# Editing a nanobody interface against PSF2

The target was the probable DNA replication complex GINS protein PSF2 from Caenorhabditis.

Target sequence: MNAERCEFIAGNSLIEVIPSISDDRPIHLISGDIGPFEAGVPCRIPVWTAILMKRKHNCKVVAPQWMDVDELKKILTSETESQGLAKLPDHFFEISHMLVRDAREDIFEVEAVKSLVQDIYDRRDAKLRSSAIEFLRQNQTCHAQLDNVQLIEASSARATLEACRQMGAVVRNKHESTPL

Starting nanobody, numbered sequentially along the chain: QVQLVESGGGSVQAGGSLRLSCAASGTTSGPKFMGWFRQAPGKEREGVAALKISKGRPYYADSVKGRFTVSLDNAKNTVYLQMNSLKPEDTALYYCAAGEGVSNYPLDAGFYKYWGQGTQVTVSA

Predicted starting complex, target first:
Amino acid sequence: MNAERCEFIAGNSLIEVIPSISDDRPIHLISGDIGPFEAGVPCRIPVWTAILMKRKHNCKVVAPQWMDVDELKKILTSETESQGLAKLPDHFFEISHMLVRDAREDIFEVEAVKSLVQDIYDRRDAKLRSSAIEFLRQNQTCHAQLDNVQLIEASSARATLEACRQMGAVVRNKHESTPL
Amino acid sequence: QVQLVESGGGSVQAGGSLRLSCAASGTTSGPKFMGWFRQAPGKEREGVAALKISKGRPYYADSVKGRFTVSLDNAKNTVYLQMNSLKPEDTALYYCAAGEGVSNYPLDAGFYKYWGQGTQVTVSA
Repeated sequence: MNAERCEFIAGNSLIEVIPSISDDRPIHLISGDIGPFEAGVPCRIPVWTAILMKRKHNCKVVAPQWMDVDELKKILTSETESQGLAKLPDHFFEISHMLVRDAREDIFEVEAVKSLVQDIYDRRDAKLRSSAIEFLRQNQTCHAQLDNVQLIEASSARATLEACRQMGAVVRNKHESTPL
Repeated sequence: QVQLVESGGGSVQAGGSLRLSCAASGTTSGPKFMGWFRQAPGKEREGVAALKISKGRPYYADSVKGRFTVSLDNAKNTVYLQMNSLKPEDTALYYCAAGEGVSNYPLDAGFYKYWGQGTQVTVSA
């Protein structure tokens, strides 16, 4: 699963927006109905819908509560001090990437937020690579600890483990084909 | 439920001062922003001042900059609005508001979930 597919799935998550326009009729979308809208009145809609409205300047996006420099610093500290992965909100990386890209003006301290999210990703990626190396070193006889892995991280980690398993299969087939 | 109770309103002559208080109760997960809004008769509600709770960082409308000061007493869960050099144009019903999110628009009422009942401020010429 690639980053585009992860963002598509994450786009179904609900996010709060403040509409700039009023419409007293529900909007019928493929993913279901949204609205009605009242200008200035917050409502919860799918992230992909919020981005479409933002591109037309029809709303202000209310960032998730975790998308705050103080909260992100706490998360980063937890990642740095723990051997395992911390529990993150669902679609943490996908939602932050989509909002920093497509709703930048609505994100408080957006450059610091972007930097902290990247630092959290890098820390977790290092832990995932270390777990994959230890799994291979033990000849796939132990279980990797993958608690709290995000969907986009799991796709990357699975591709790494699968490539390493294929290398193991190639070596094994070579051995079986060669007489002792 | 967060409950917000304003106090400290009243009547004052132009050039005078008032201090509004907003006591918050009812939740252990504190708001990230607290704001003061006002509404004069026949006008729309407007943001006056706001405070990012974790950093104590204040935000002010241009019309009150330099005259009003927002502050926080964490021990009492109380936000204050010190209003100096009051003008007749400052006459309004003043509301305290609390928001759970972080916003680039701290003076936009739409980002605030909890509201007080308001306290009247009247500034005579």

All structures and outcomes here came from comparing computational predictions, and none was measured.

## The binder's CDR3 and CDR2 loops

The first step, G110N in the binder's CDR3, was predicted to be helpful. Gly110 had only grazed the target's Ile18, Gly40 and Pro42, whereas Asn110 settled against Ile18 and Gly40. Glycine has no side chain to offer, so the gain probably came from filling a small gap beside them. This design became the running best.

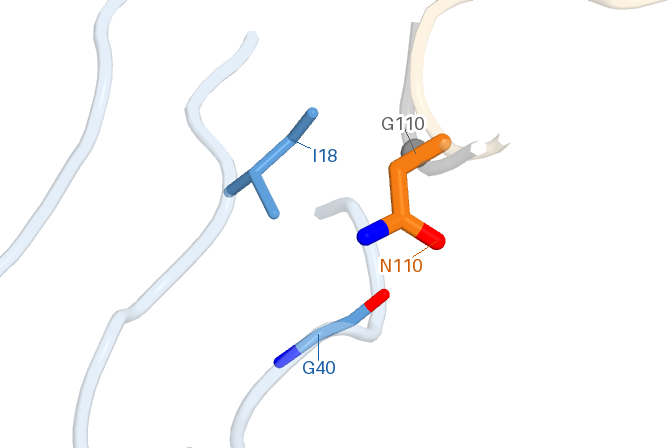
G110N beside target Ile18 and Gly40, with the old side chain in gray, the new one in orange and target residues in blue. The close-ups each come from a single predicted structure, whose polar contacts are dashed; the discussion ignores those that don't recur across predictions.

The edit R57T, in CDR2, was predicted to be harmless, with no gain either. Neither the long, charged arginine nor the short threonine kept a lasting contact with the target, which may be why the exchange mattered so little. Arg57 stayed.

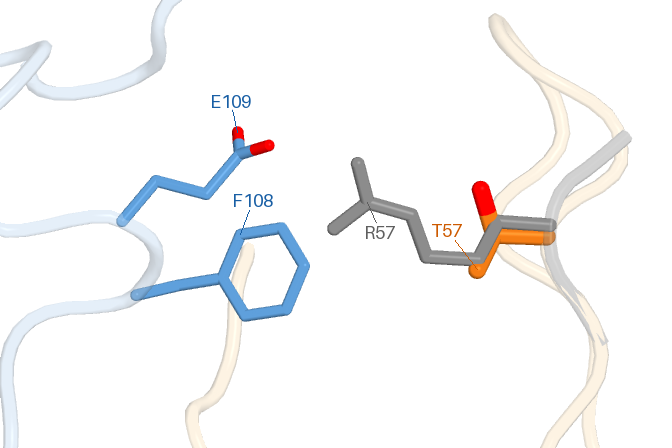
R57T, shown with target Phe108 and Glu109.

## CDR3 around target Asp106 and Phe108

Y105H was predicted to be very harmful. The binder's Tyr105 had rested against target Lys60 and Asp106 and formed a hydrogen bond to Asp106. With histidine, the binder could not be placed reliably, leaving no new contacts to interpret. A smaller ring without the tyrosine hydroxyl may have been unable to provide both the packing and the bond. The edit was dropped.

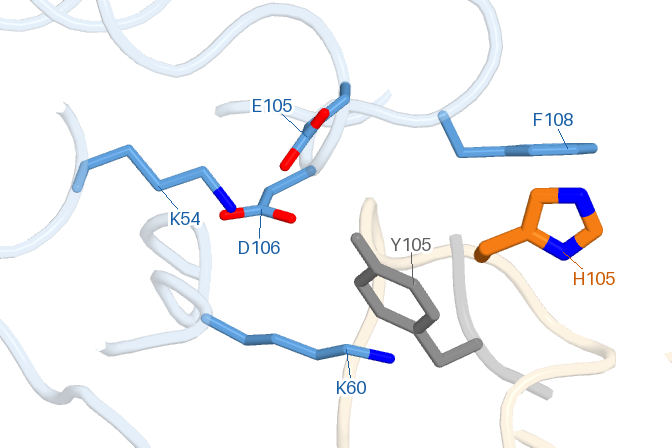
Y105H among target Lys54, Lys60, Glu105, Asp106 and Phe108.

One position earlier, N104A came out as harmful in the prediction. Asn104 had been hydrogen-bonded to the backbone of target Glu105 while leaning on target Phe108. Alanine touched the target's Asp106 and Ile107 instead, and binder Lys32 lost its packing against target Glu71. A methyl group cannot form hydrogen bonds, so the missing link to the backbone was a likely cause. The running best kept Asn104.

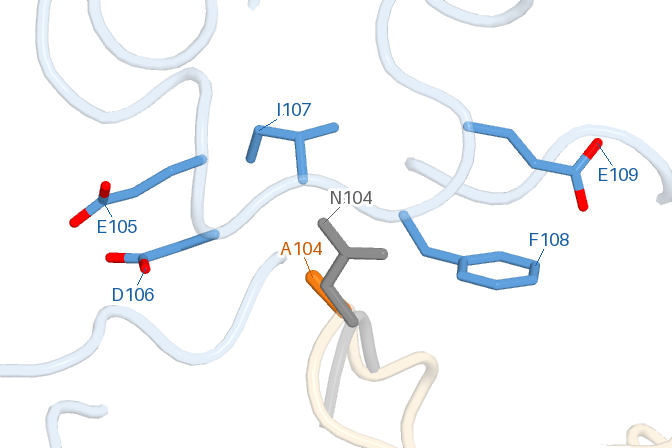
N104A along the target stretch from Glu105 to Glu109.

For S103G, the predicted effect was strongly harmful. The binder's Ser103 had only brushed target Phe108, yet the glycine variant had no dependable placement on the target. The contacts did not explain a loss this large. One possibility is that glycine, which allows many more backbone conformations, loosened the loop carrying Asn104 and Tyr105. Ser103 was retained.

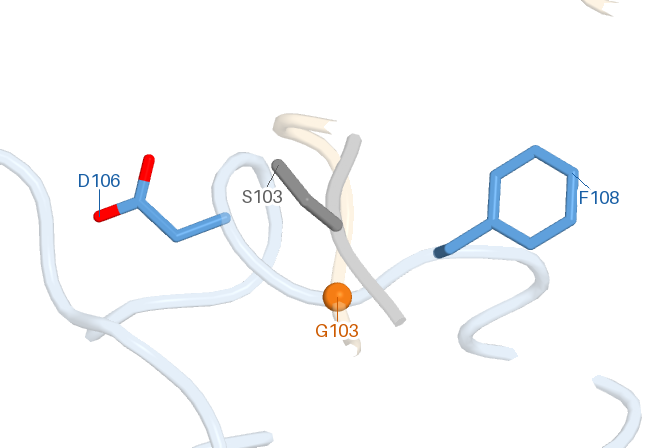
S103G near target Asp106 and Phe108.

The step V102N was predicted to be harmful. Binder Val102 had lain against target Asp68 and Phe108. Asparagine kept the Asp68 contact and formed a hydrogen bond to the backbone of target Met67, but it no longer reached Phe108.

The change also spread. Binder Lys32 and Ser54 gained packing against target Gln65 and Asp70, respectively. Meanwhile Lys32 lost its packing with target Glu71, binder Phe33 came away from Phe108, and binder Lys52 lost its salt bridge to Asp70. The new contacts apparently did not repay the loss of nonpolar cover around Phe108, and Val102 stayed.

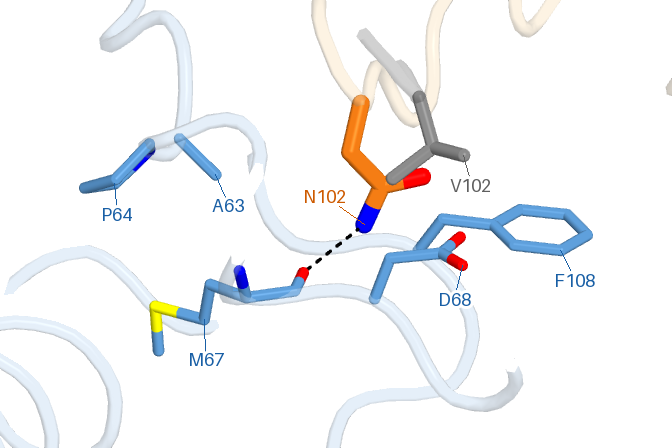
V102N with target Ala63, Pro64, Met67, Asp68 and Phe108.

## The loops facing target Phe108 and Gln65

In CDR2, Y59F was predicted to be helpful. In the running best, Tyr59 had made only glancing contact with target Phe108, while Phe59 sat against it. The two side chains differ by just a hydroxyl, and removing that polar group may have let the rings meet more closely in this setting. The edit joined G110N in the running best.

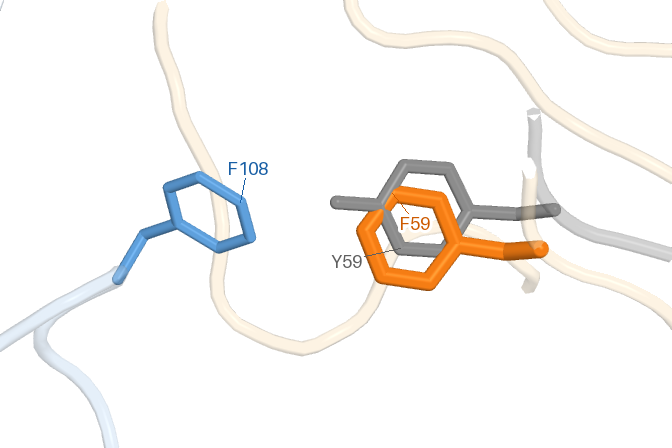
Y59F next to target Phe108.

K52Y, also in CDR2, was a helpful edit according to the prediction. Lys52 had formed salt bridges with target Asp68, Asp70 and Glu109 and had touched Phe108. Tyrosine kept only the contact with Phe108. Elsewhere, binder Asn104 exchanged packing against target Ile107 for a hydrogen bond to its backbone, and binder Lys32 lost its hydrogen bond to the backbone of target Gln65.

Surface salt bridges often contribute less than they seem to, because charged groups must shed water to pair. An aromatic neighbor for Phe108 may have been worth more, although the shift at Asn104 could also have contributed. Tyr52 was carried forward.

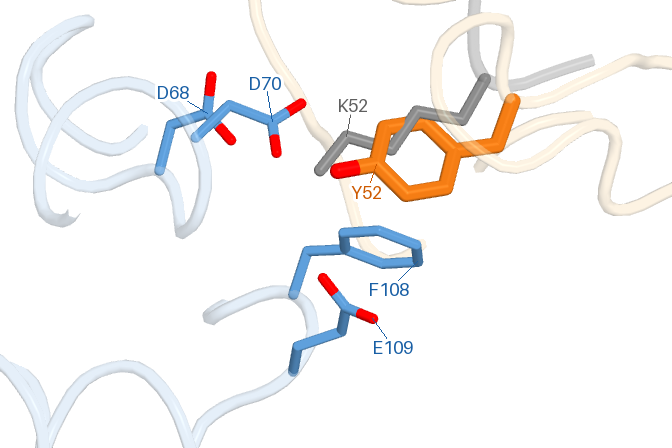
K52Y with target Asp68, Asp70, Phe108 and Glu109.

The CDR3 edit G101R was predicted to be harmless but no improvement. Gly101 had had no stable contact with the target. Arginine formed a salt bridge with target Glu16, lay along Val62 and Gln65, and hydrogen-bonded to the backbone of Ala63. These additions brought no evident benefit, perhaps because ordering and dehydrating a long, charged side chain cost as much as they returned. The running best kept Gly101.

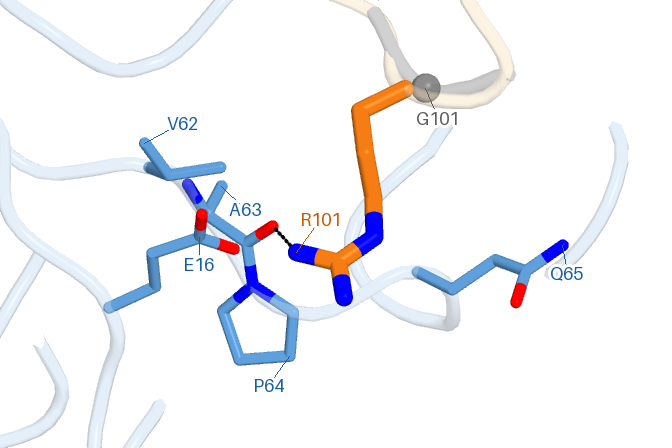
G101R with target Glu16, Val62, Ala63, Pro64 and Gln65.

Enlarging a CDR1 ring with F33W was predicted to be harmful. Both rings contacted target Phe108, so the differences lay among their neighbors. Binder Val102 lost Phe108 and picked up target Gln65, Asn104 traded its hydrogen bond to the backbone of target Ile107 for simple packing, and Tyr52 gained a hydrogen bond to target Asp68. The bulkier indole may have crowded the residues gathered around Phe108. Phe33 remained.

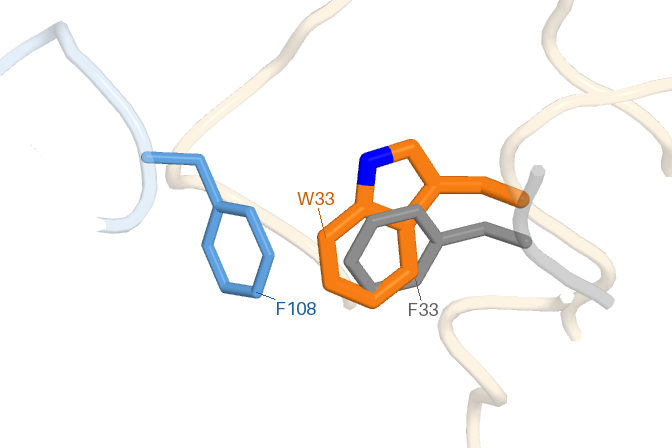
F33W beside target Phe108.

The reversal F59Y was computed to be harmless, leaving the design about level with the running best. The restored tyrosine again only skimmed target Phe108, but binder Arg57 gained a salt bridge with target Glu109. That bridge may have offset the looser packing, or position 59 may have mattered less once Tyr52 was present. Either way, the advantage of phenylalanine seemed to depend on its surroundings. Phe59 was kept.

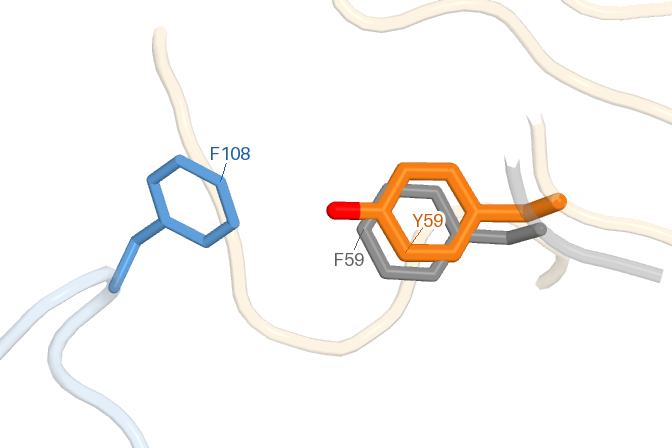
F59Y beside target Phe108.

## CDR3 against the target strands at Ile18 and Lys60

F111M was predicted to be harmful. The binder's Phe111 had covered target Ile18, Lys60 and Val62, while methionine reached Ile18 and Lys60 but missed Val62. Binder Asn104 also went from bonding with the backbone of target Ile107 to merely touching that residue. A narrow, flexible side chain probably covered this patch less well than a flat ring, and the edit was set aside.

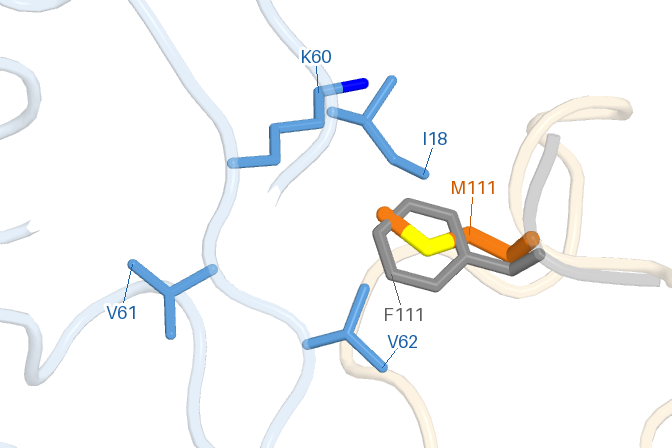
F111M with target Ile18, Lys60, Val61 and Val62.

At the same position, the prediction for F111Y was severely harmful. Tyrosine stayed against target Ile18 and Val62 and added a hydrogen bond to the backbone of Val61, but it lost Lys60. Binder Tyr52 also gained a hydrogen bond to target Asp68. Accommodating the hydroxyl may have pulled the ring out of position, though the contacts alone did not explain the size of the loss. Each replacement left part of the patch uncovered, and Phe111 stayed.

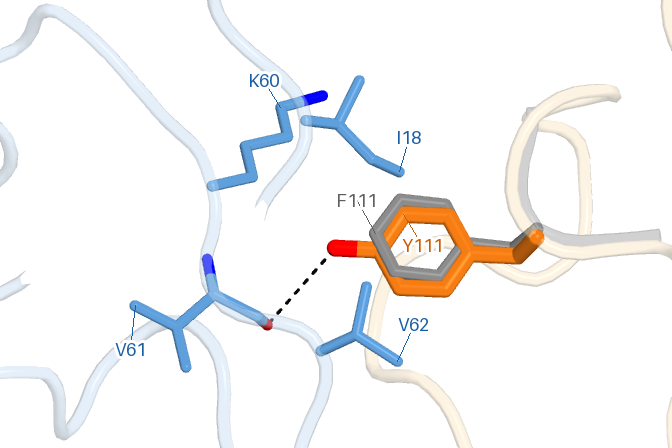
F111Y with target Ile18, Lys60, Val61 and Val62.

Introducing a charge with Y105D was predicted to be very harmful. Aspartate made a salt bridge with target Lys60 but gave up the tyrosine's packing against Lys60 and Asp106, along with its hydrogen bond to Asp106. New contacts from binder Lys32 and Tyr52 to target Asp68 did not rescue the design. Repulsion from Asp106 was possible, but histidine had also fared badly here, so the simpler inference was that the site needed tyrosine's reach and its hydroxyl-bearing ring. Tyr105 was retained.

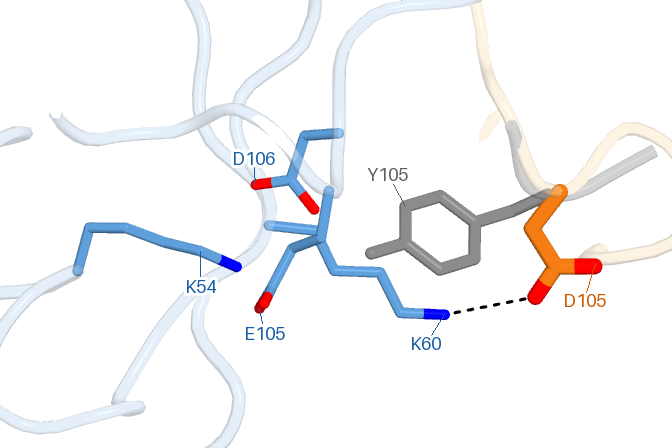
Y105D among target Lys54, Lys60, Glu105 and Asp106.

N110S was predicted to be harmless, with essentially no change. Serine kept the asparagine's contact with target Ile18 and replaced its packing against target Gly40 with a hydrogen bond to that residue's backbone. The smaller side chain seemed to do an equivalent job, and the running best kept Asn110.

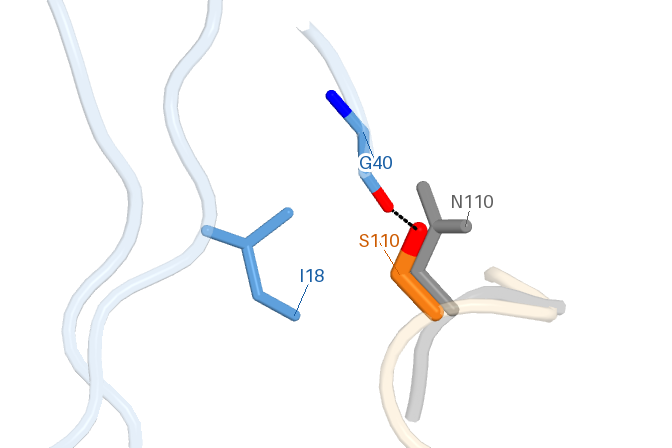
N110S beside target Ile18 and Gly40.

The step N110A likewise came out as harmless in the prediction, and it was not adopted. Alanine touched target Ile18 without engaging Gly40. Since asparagine, serine and alanine fared alike, the earlier gain over glycine probably came from having a side chain that reached Ile18, with little need for the amide itself.

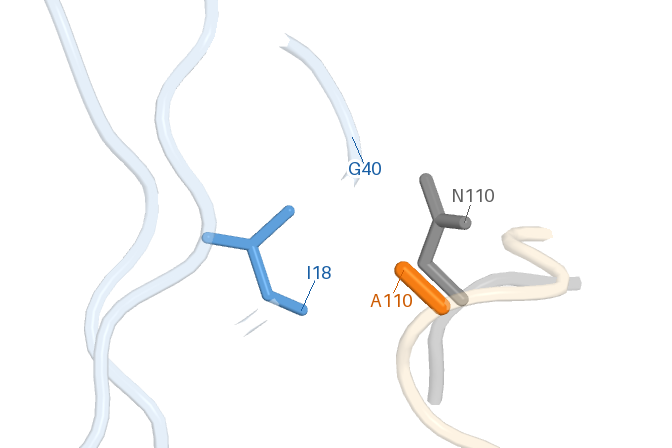
N110A beside target Ile18 and Gly40.

## The interface as a whole

The overall best design carried G110N, Y59F and K52Y. It was predicted to be far better than the starting nanobody, and its interface was modelled with confidence.

Final sequence: QVQLVESGGGSVQAGGSLRLSCAASGTTSGPKFMGWFRQAPGKEREGVAALYISKGRPFYADSVKGRFTVSLDNAKNTVYLQMNSLKPEDTALYYCAAGEGVSNYPLDANFYKYWGQGTQVTVSA

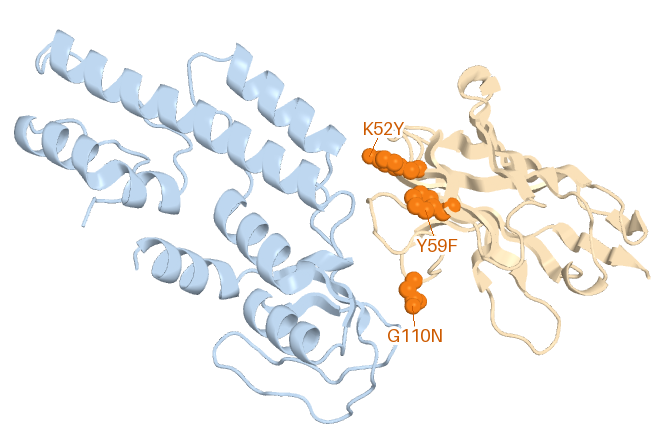
The whole final complex, with the target in pale blue, the binder in pale orange and the side chains changed by K52Y, Y59F and G110N as orange spheres.

The predictions favored a binder that surrounded target Phe108 with aromatic and nonpolar side chains: Phe33, Tyr52, Val102 and a ring at position 59, where phenylalanine was at least as good as tyrosine. On the target patch formed by Ile18, Lys60 and Val62, they favored phenylalanine at binder position 111, with a modest side chain at 110 reaching Ile18.

Among polar contacts, they favored binder Asn104 bonding to the backbone of target Glu105 and Ile107, and binder Tyr105 spanning target Lys60 and Asp106, with Ser103 kept in the same loop. The best design also paired binder Lys32 with target Asp68 and Glu71, binder Ser54 with target Asp70, and binder Asp108 with target Lys60, although no step tested those binder positions.

The changes to avoid in the binder were glycine at 103, histidine or aspartate at 105 and tyrosine at 111, followed by tryptophan at 33, asparagine at 102, alanine at 104 and methionine at 111. In these predictions, a new hydrogen bond or salt bridge was generally a poor trade for well-fitted packing.